Side-chain changes in a minibinder against a Faecalibacillus intestinalis flavodoxin family protein

Target sequence: METETIFIGNKALLDCLACRQCKKLKKCIINDEVNEFIEKAKKADAFVFGSPVYFAYPSARLLTFMDRAFYAYREAFMYKSATAVLSARRAGTTTSFDVINKYFTVASMLVISSTYWNHVYGG

Starting binder, 63 residues: GPNQMRIFAVKKANKEFLERLAAQLQNGDSDDDIERFIESYDDDSAREMGSQILDFIKALRSQ

This is the structural model for those sequences.
Amino acid sequence: METETIFIGNKALLDCLACRQCKKLKKCIINDEVNEFIEKAKKADAFVFGSPVYFAYPSARLLTFMDRAFYAYREAFMYKSATAVLSARRAGTTTSFDVINKYFTVASMLVISSTYWNHVYGG
Amino acid sequence: GPNQMRIFAVKKANKEFLERLAAQLQNGDSDDDIERFIESYDDDSAREMGSQILDFIKALRSQ
Repeated sequence: METETIFIGNKALLDCLACRQCKKLKKCIINDEVNEFIEKAKKADAFVFGSPVYFAYPSARLLTFMDRAFYAYREAFMYKSATAVLSARRAGTTTSFDVINKYFTVASMLVISSTYWNHVYGG
Repeated sequence: GPNQMRIFAVKKANKEFLERLAAQLQNGDSDDDIERFIESYDDDSAREMGSQILDFIKALRSQ
């Protein structure tokens, strides 16, 4: 397998403006690291999204990034596998998985959940 | 820190490896158990990816 790591970094990141320009462009009209990720995503067949858990929720910065990428070009993600990896000092991991997994299910992705997988199919 | 959010985009993914790794992380298995699983895999690229993911999680805990 070949793995490419995308660092979301610390530069200012605009949220999705709901301008819908991406429907013609097949990328976000705001041409930043989100579009670079979309180009890499087109070549991938699985994804692991990593975030700390803050206030029982994933990083707002990760969600902002995902909002724009998934809205701009859903086709880069459809029918591909995805999971999240999270680190929490306290509670909130389950809620954070649920929120990130919703991006996957809305995009028609295969959610990697081996606990669920093993329970349903490993019998 | 500036690298607390990260995405791993994978080509030619080993689905079984990712499923087992995700299960161990989500179930809260010990770092030693996860390292043993990663090291037992006979695919060098899977071991490298697994180590990068585990190192990322360890770094998040230390902050």

In the starting model, the binder's strand lay between two stretches of the flavodoxin family target, hydrogen bonding to the backbones of Glu2 to Ile8 and Asp45 to Gly50. Binder helices covered target residues including Met1, Val85 and Ile112. All structures and outcomes here are predictions, with no binding experiments behind them.

The first variant combined R6K, K12L, F17W and E19M and came out far behind the starting design in the prediction. Binder Lys6 kept the backbone bond to target Gly50 but lost arginine's contact with Thr5, while binder Trp17 lay more fully against target Met1. These small shifts did not explain so large a drop.

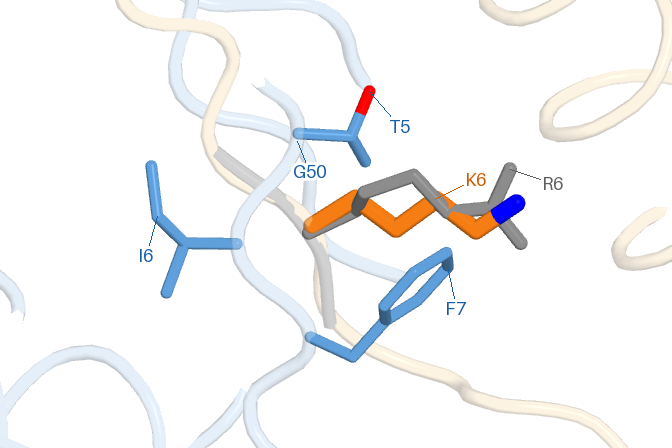
R6K beside target Thr5, Phe7 and Gly50, with the old side chain gray, the new one orange and target residues blue. Dashes in these pictures mark polar contacts in a single prediction; the text follows the consensus of the predictions, so the two can differ.

A13S, A22W, A23L and F56V together were far inferior by the score, and gave no reliable pose. Binder Ala22 and Ala23 had faced target Thr83, Ile112 and Ser114, where larger groups may not fit. Shrinking binder Phe56 may also have uncovered target Val85.

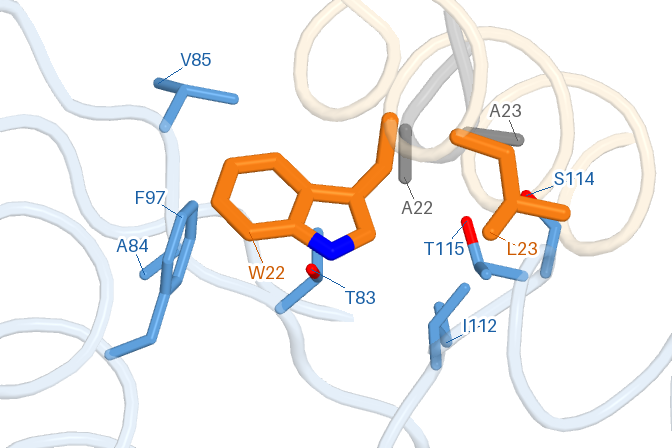
A22W and A23L laid onto the earlier design's pose, near target Thr83, Ile112 and Ser114.

Pairing F8L with F17W was expected to reduce affinity sharply. Binder Leu8 still touched target Thr5 and Val48 but no longer reached Thr3, suggesting that this surface suits a broader side chain. F17W, shared with the first variant, could also have been responsible.

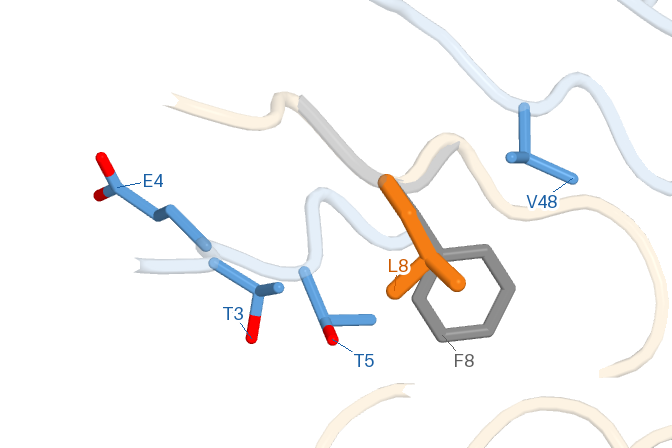
F8L near target Thr3, Thr5 and Val48.

With R6D, I7L, K15N and E19M, the design fell far behind in the prediction and had no dependable placement. Binder Ile7 had sat among target Ile6, Phe37, Phe49 and Phe65. Leucine branches differently and aspartate favors strands poorly, so either might have unsettled the pairing.

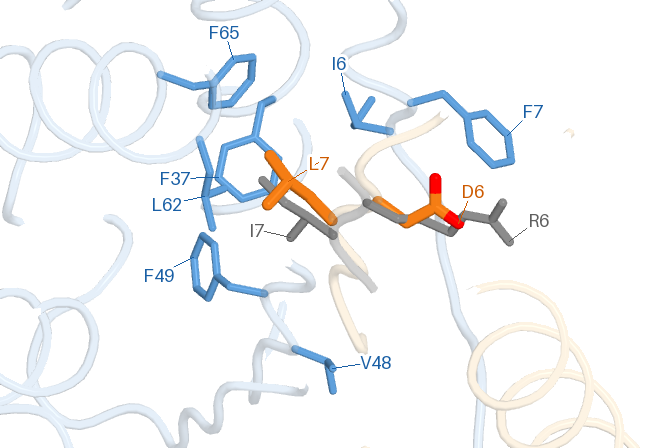
I7L and R6D with target Phe7, Phe37, Phe49 and Phe65.

Q4M with A9S left the score essentially unchanged, and the starting binder remained the working design. Binder Met4 could not keep glutamine's hydrogen bond to target Tyr54. Binder Ser9 lost contact with target Phe47 but kept its backbone bond to Glu4.

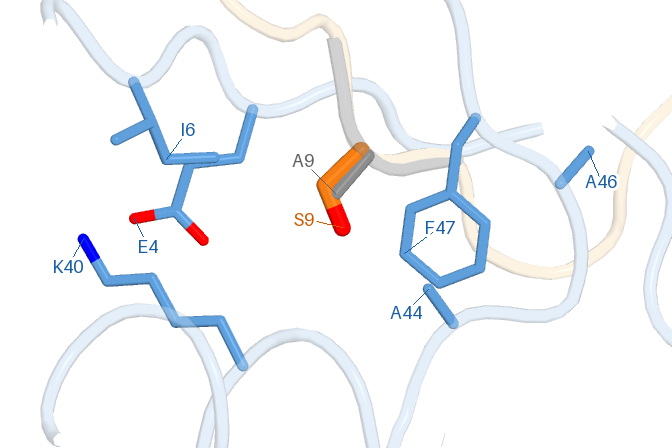
A9S near target Glu4 and Phe47.

A9S with A13S was expected to reduce affinity greatly. Binder Ser9 kept alanine's contacts, and Ser13 added a hydrogen bond to target Asp45, so the contacts offered no explanation. Since A9S had been tolerated before, suspicion fell on A13S.

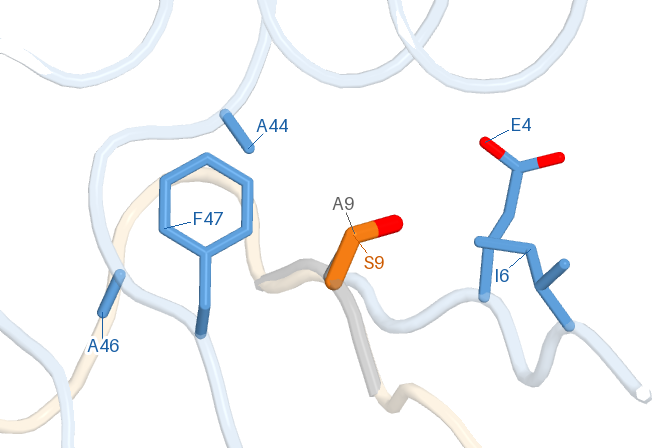
A9S with target Glu4, Ala46 and Phe47.

The variant carrying P2I, F8Y, K12G and I53T was inferior by the score. Binder Tyr8 kept phenylalanine's contacts, but Ile2 lost target Asn10 and the smaller, more polar Thr53 lost target Val48. Thinner hydrophobic cover on that valine was one plausible cost.

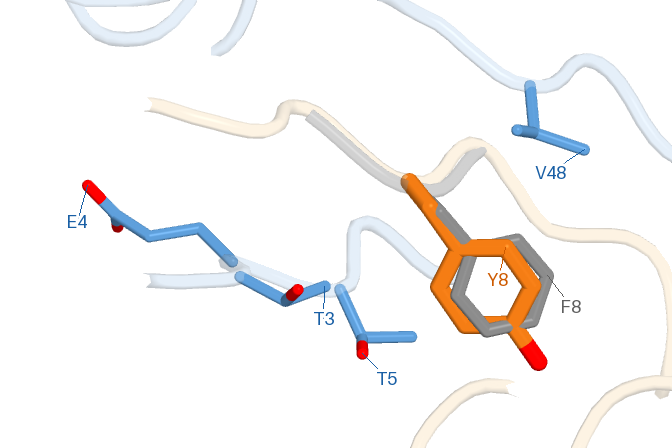
F8Y over target Thr3, Thr5 and Val48.

M5F and R6G came out ahead in the prediction and gave a new working design. Binder Phe5 gave up methionine's contacts with target Ile8, Pro52 and Ser59, kept Arg61, and reached Phe7, Gly9, Leu62 and Phe65. The ring probably suited this largely hydrophobic patch, though the changes were not separated. Binder Gly6 retained only the backbone bond to target Gly50.

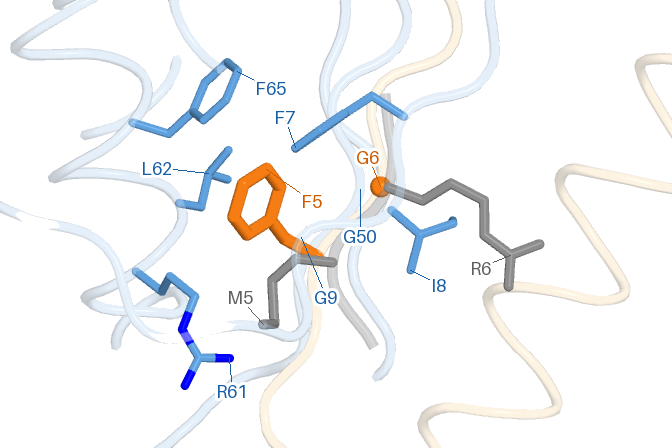
M5F and R6G with target Gly50, Arg61, Leu62 and Phe65.

G6K plus I57A made little difference to expected affinity and was not kept. Binder Lys6 restored contact with target Thr5 and Phe7, while Ala57 largely withdrew from target Val85, Leu86 and Ser87. Either the effects cancelled or neither mattered much.

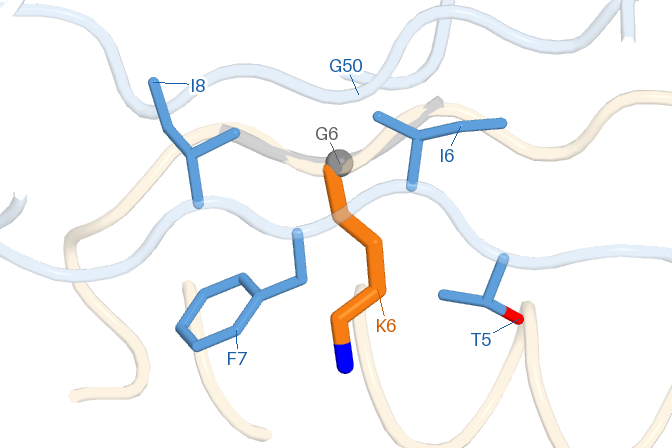
G6K beside target Thr5, Phe7 and Gly50.

N14L and Q26N made the design far inferior by the score, with no trustworthy pose. Binder Gln26 had hydrogen bonded to target Ser114 and the Ala84 backbone, which the shorter asparagine might not reach. Leucine may also have disturbed the binder loop at position 14.

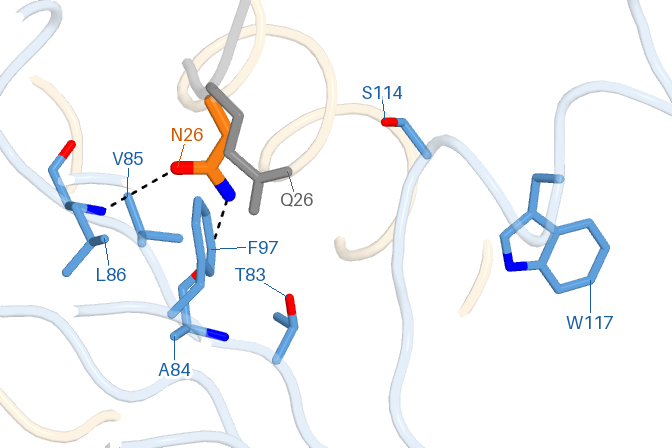
Q26N near target Ala84, Phe97 and Ser114.

N3V, Q4Y, V10F and R61S landed far behind in the prediction. Binder Phe10 added contacts with target Thr3, Phe47 and Val48. However, binder Val3 lost the hydrogen bond to target Arg61, and binder Ser61 lost the one to target Ser87. The extra packing evidently did not compensate.

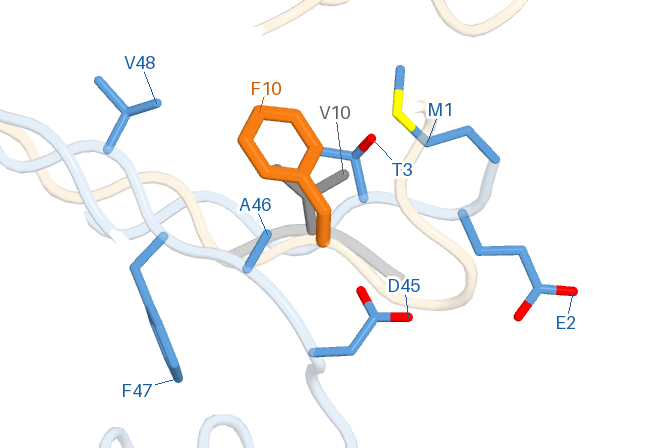
V10F among target Met1, Thr3, Ala46 and Val48.

A large reduction in affinity was expected for N3Y, I7W, F8Y and K11N, which could not be placed confidently. Binder Ile7 had nestled against target Phe37, Phe49, Leu62 and Phe65, and tryptophan was possibly too bulky there.

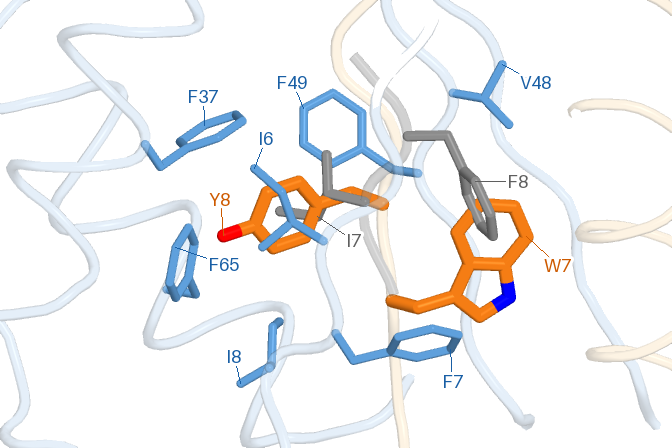
I7W and F8Y with target Phe37, Val48, Phe49 and Phe65.

F5T, F8W, K15S and S45F proved far inferior by the score. Binder Trp8 gained a hydrogen bond to target Thr5, but binder Thr5 lost the ring's contacts with target Arg61 and Phe65. Hydrogen bonds from binder positions 15 and 45 to target Ser81 and Met1 also disappeared. These losses may have masked any benefit from tryptophan.

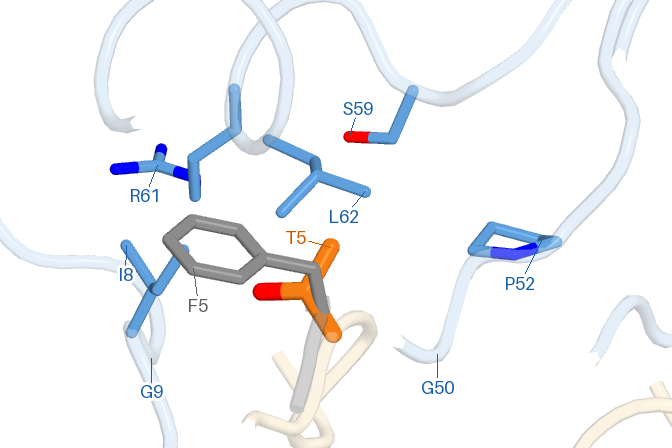
F5T near target Ile8, Arg61 and Leu62.

A13D with E19Q was expected to reduce affinity substantially. Binder Asp13 lost the backbone hydrogen bond to target Asp45, perhaps because the two carboxylates repelled. Binder Gln19 kept target Ile112 but lost Ser113.

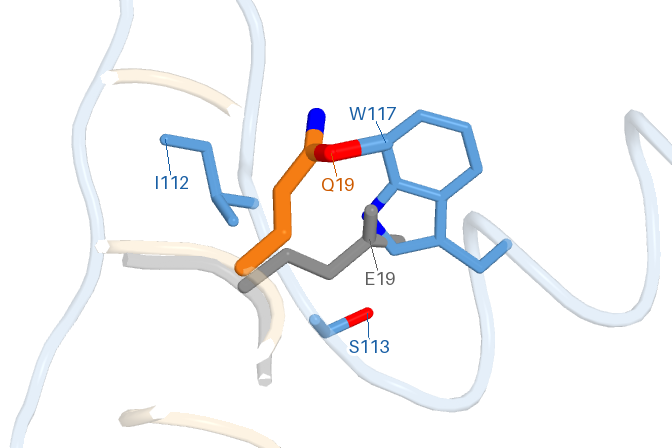
E19Q beside target Ile112 and Ser113.

P2Q and I53L came out far behind in the prediction. Binder Leu53 touched target Val48 as isoleucine had, and position 2 had little contact before or after. Binder Asn3 and Gln4 lost contacts with target Arg61, Ile8 and Asn10, but the cause of the drop remained unclear.

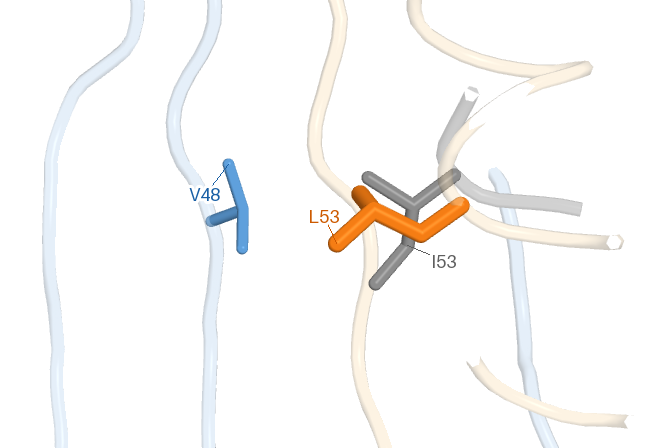
I53L at target Val48, with the old binder laid onto the new pose.

Combining F8I, F17H, L18Q and I57A was far inferior by the score and left the pose uncertain. Binder Phe8, Phe17, Leu18 and Ile57 had covered target Val48, Met1, Ile112 and Val85, respectively. Making all four smaller or more polar probably removed too much hydrophobic surface.

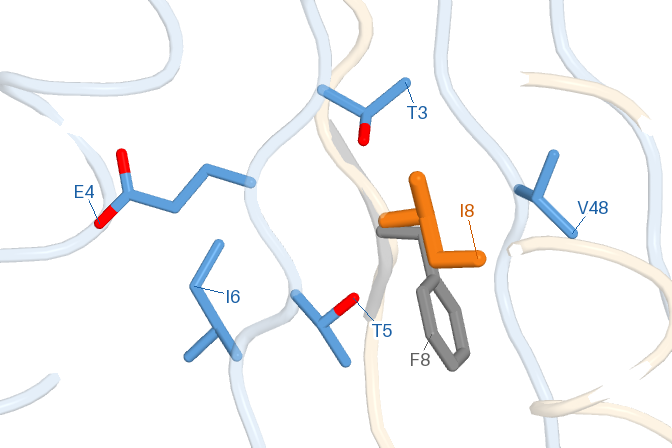
F8I near target Thr5, Ile6 and Val48.

For V10I with G28A, a steep reduction in affinity was expected, and the pose shifted. Binder Ile10 traded target Met1 for Thr3, and Ala28 lost glycine's faint contact with target Arg89. Either added carbon could have strained the fit, in the strand or in the loop.

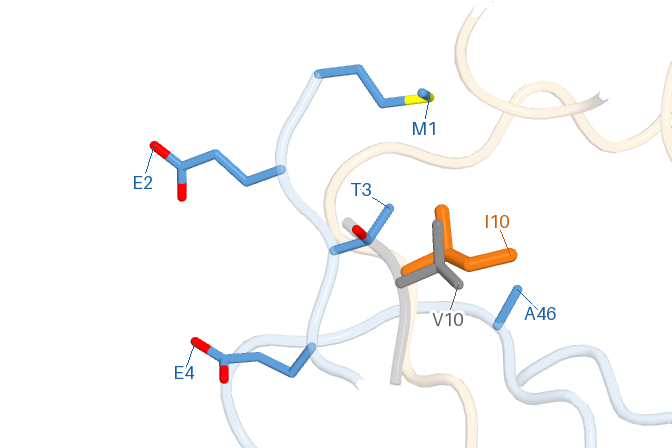
V10I with target Met1, Thr3 and Ala46.

Q4E, F8W, E16D and E19A were superior by the score, and all four entered the working design. Binder Glu4 left target Ile8 and Asn10 to form a salt bridge with Arg61 and a hydrogen bond with Ser59. Binder Trp8 spread across target Thr3, Thr5, Phe7 and Val48, where phenylalanine had touched Ile6 and Val48. Charge pairing and broader coverage were plausible contributors, though neither was isolated. Binder Asp16 made no lasting contact, and Ala19 only grazed target Ile112 to Ser114.

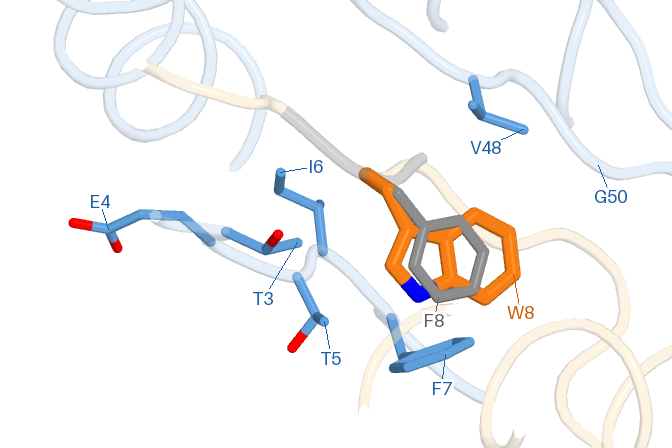
F8W across target Thr3, Thr5, Phe7 and Val48.

G1S with M49L was expected to enhance affinity, and both changes were kept. Binder Ser1 brushed target Gly9 and Asn10, while Leu49 held target Met1 and Thr3 but lost Val48. Elsewhere, binder Glu4 gained contact with target Tyr54, and binder Arg61 bonded to the target Ser87 backbone. The gain may have been indirect, as the changed residues' own contacts explained little.

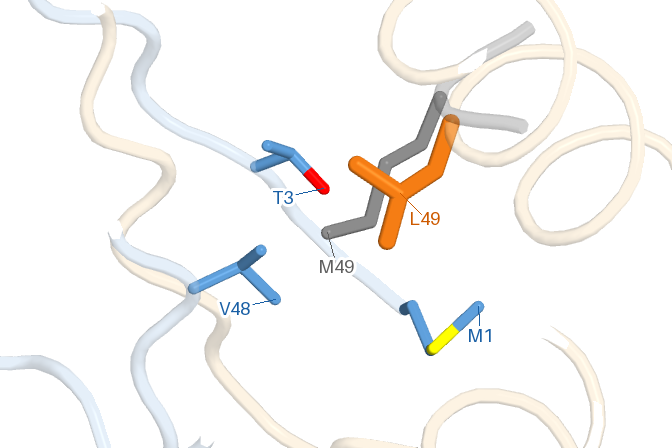
M49L near target Met1, Thr3 and Val48.

That variant was the best overall. With G1S, Q4E, M5F, R6G, F8W, E16D, E19A and M49L, it came out far ahead of the start in the prediction, and its interface was modelled with confidence.

Final sequence: SPNEFGIWAVKKANKDFLARLAAQLQNGDSDDDIERFIESYDDDSARELGSQILDFIKALRSQ

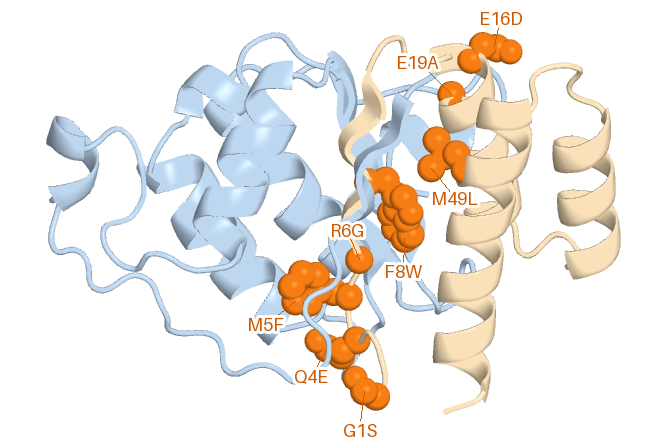
The final complex, with the target pale blue, the binder pale orange and side chains that differ from the start as orange spheres.

For this target, the predictions favored a binder strand, positions 6 to 11, bonded through its backbone to target Glu2 to Ile6 on one side and Asp45 to Gly50 on the other. The favored side chains were phenylalanine at binder position 5 against target Leu62 and Phe65, isoleucine at 7 among target Phe37, Phe49 and Phe65, and a broad aromatic at 8 over target Thr3, Thr5 and Val48. An acid at binder position 4 complemented target Arg61, while position 6 seemed to need little beyond its backbone.

Around the strand, the favored designs kept hydrophobic binder residues at 17, 18, 49, 53 and 56 against target Met1, Phe7, Val48, Val85 and Ile112, and binder Gln26 against target Phe97. The predictions argued against enlarging binder Val10, Ala22 or Ala23, replacing Ala13 with a polar or acidic residue beside target Asp45, exchanging Ile7, or shrinking the aromatics at 5 and 8. Every variant carried several changes, so these single-position preferences remained inferences.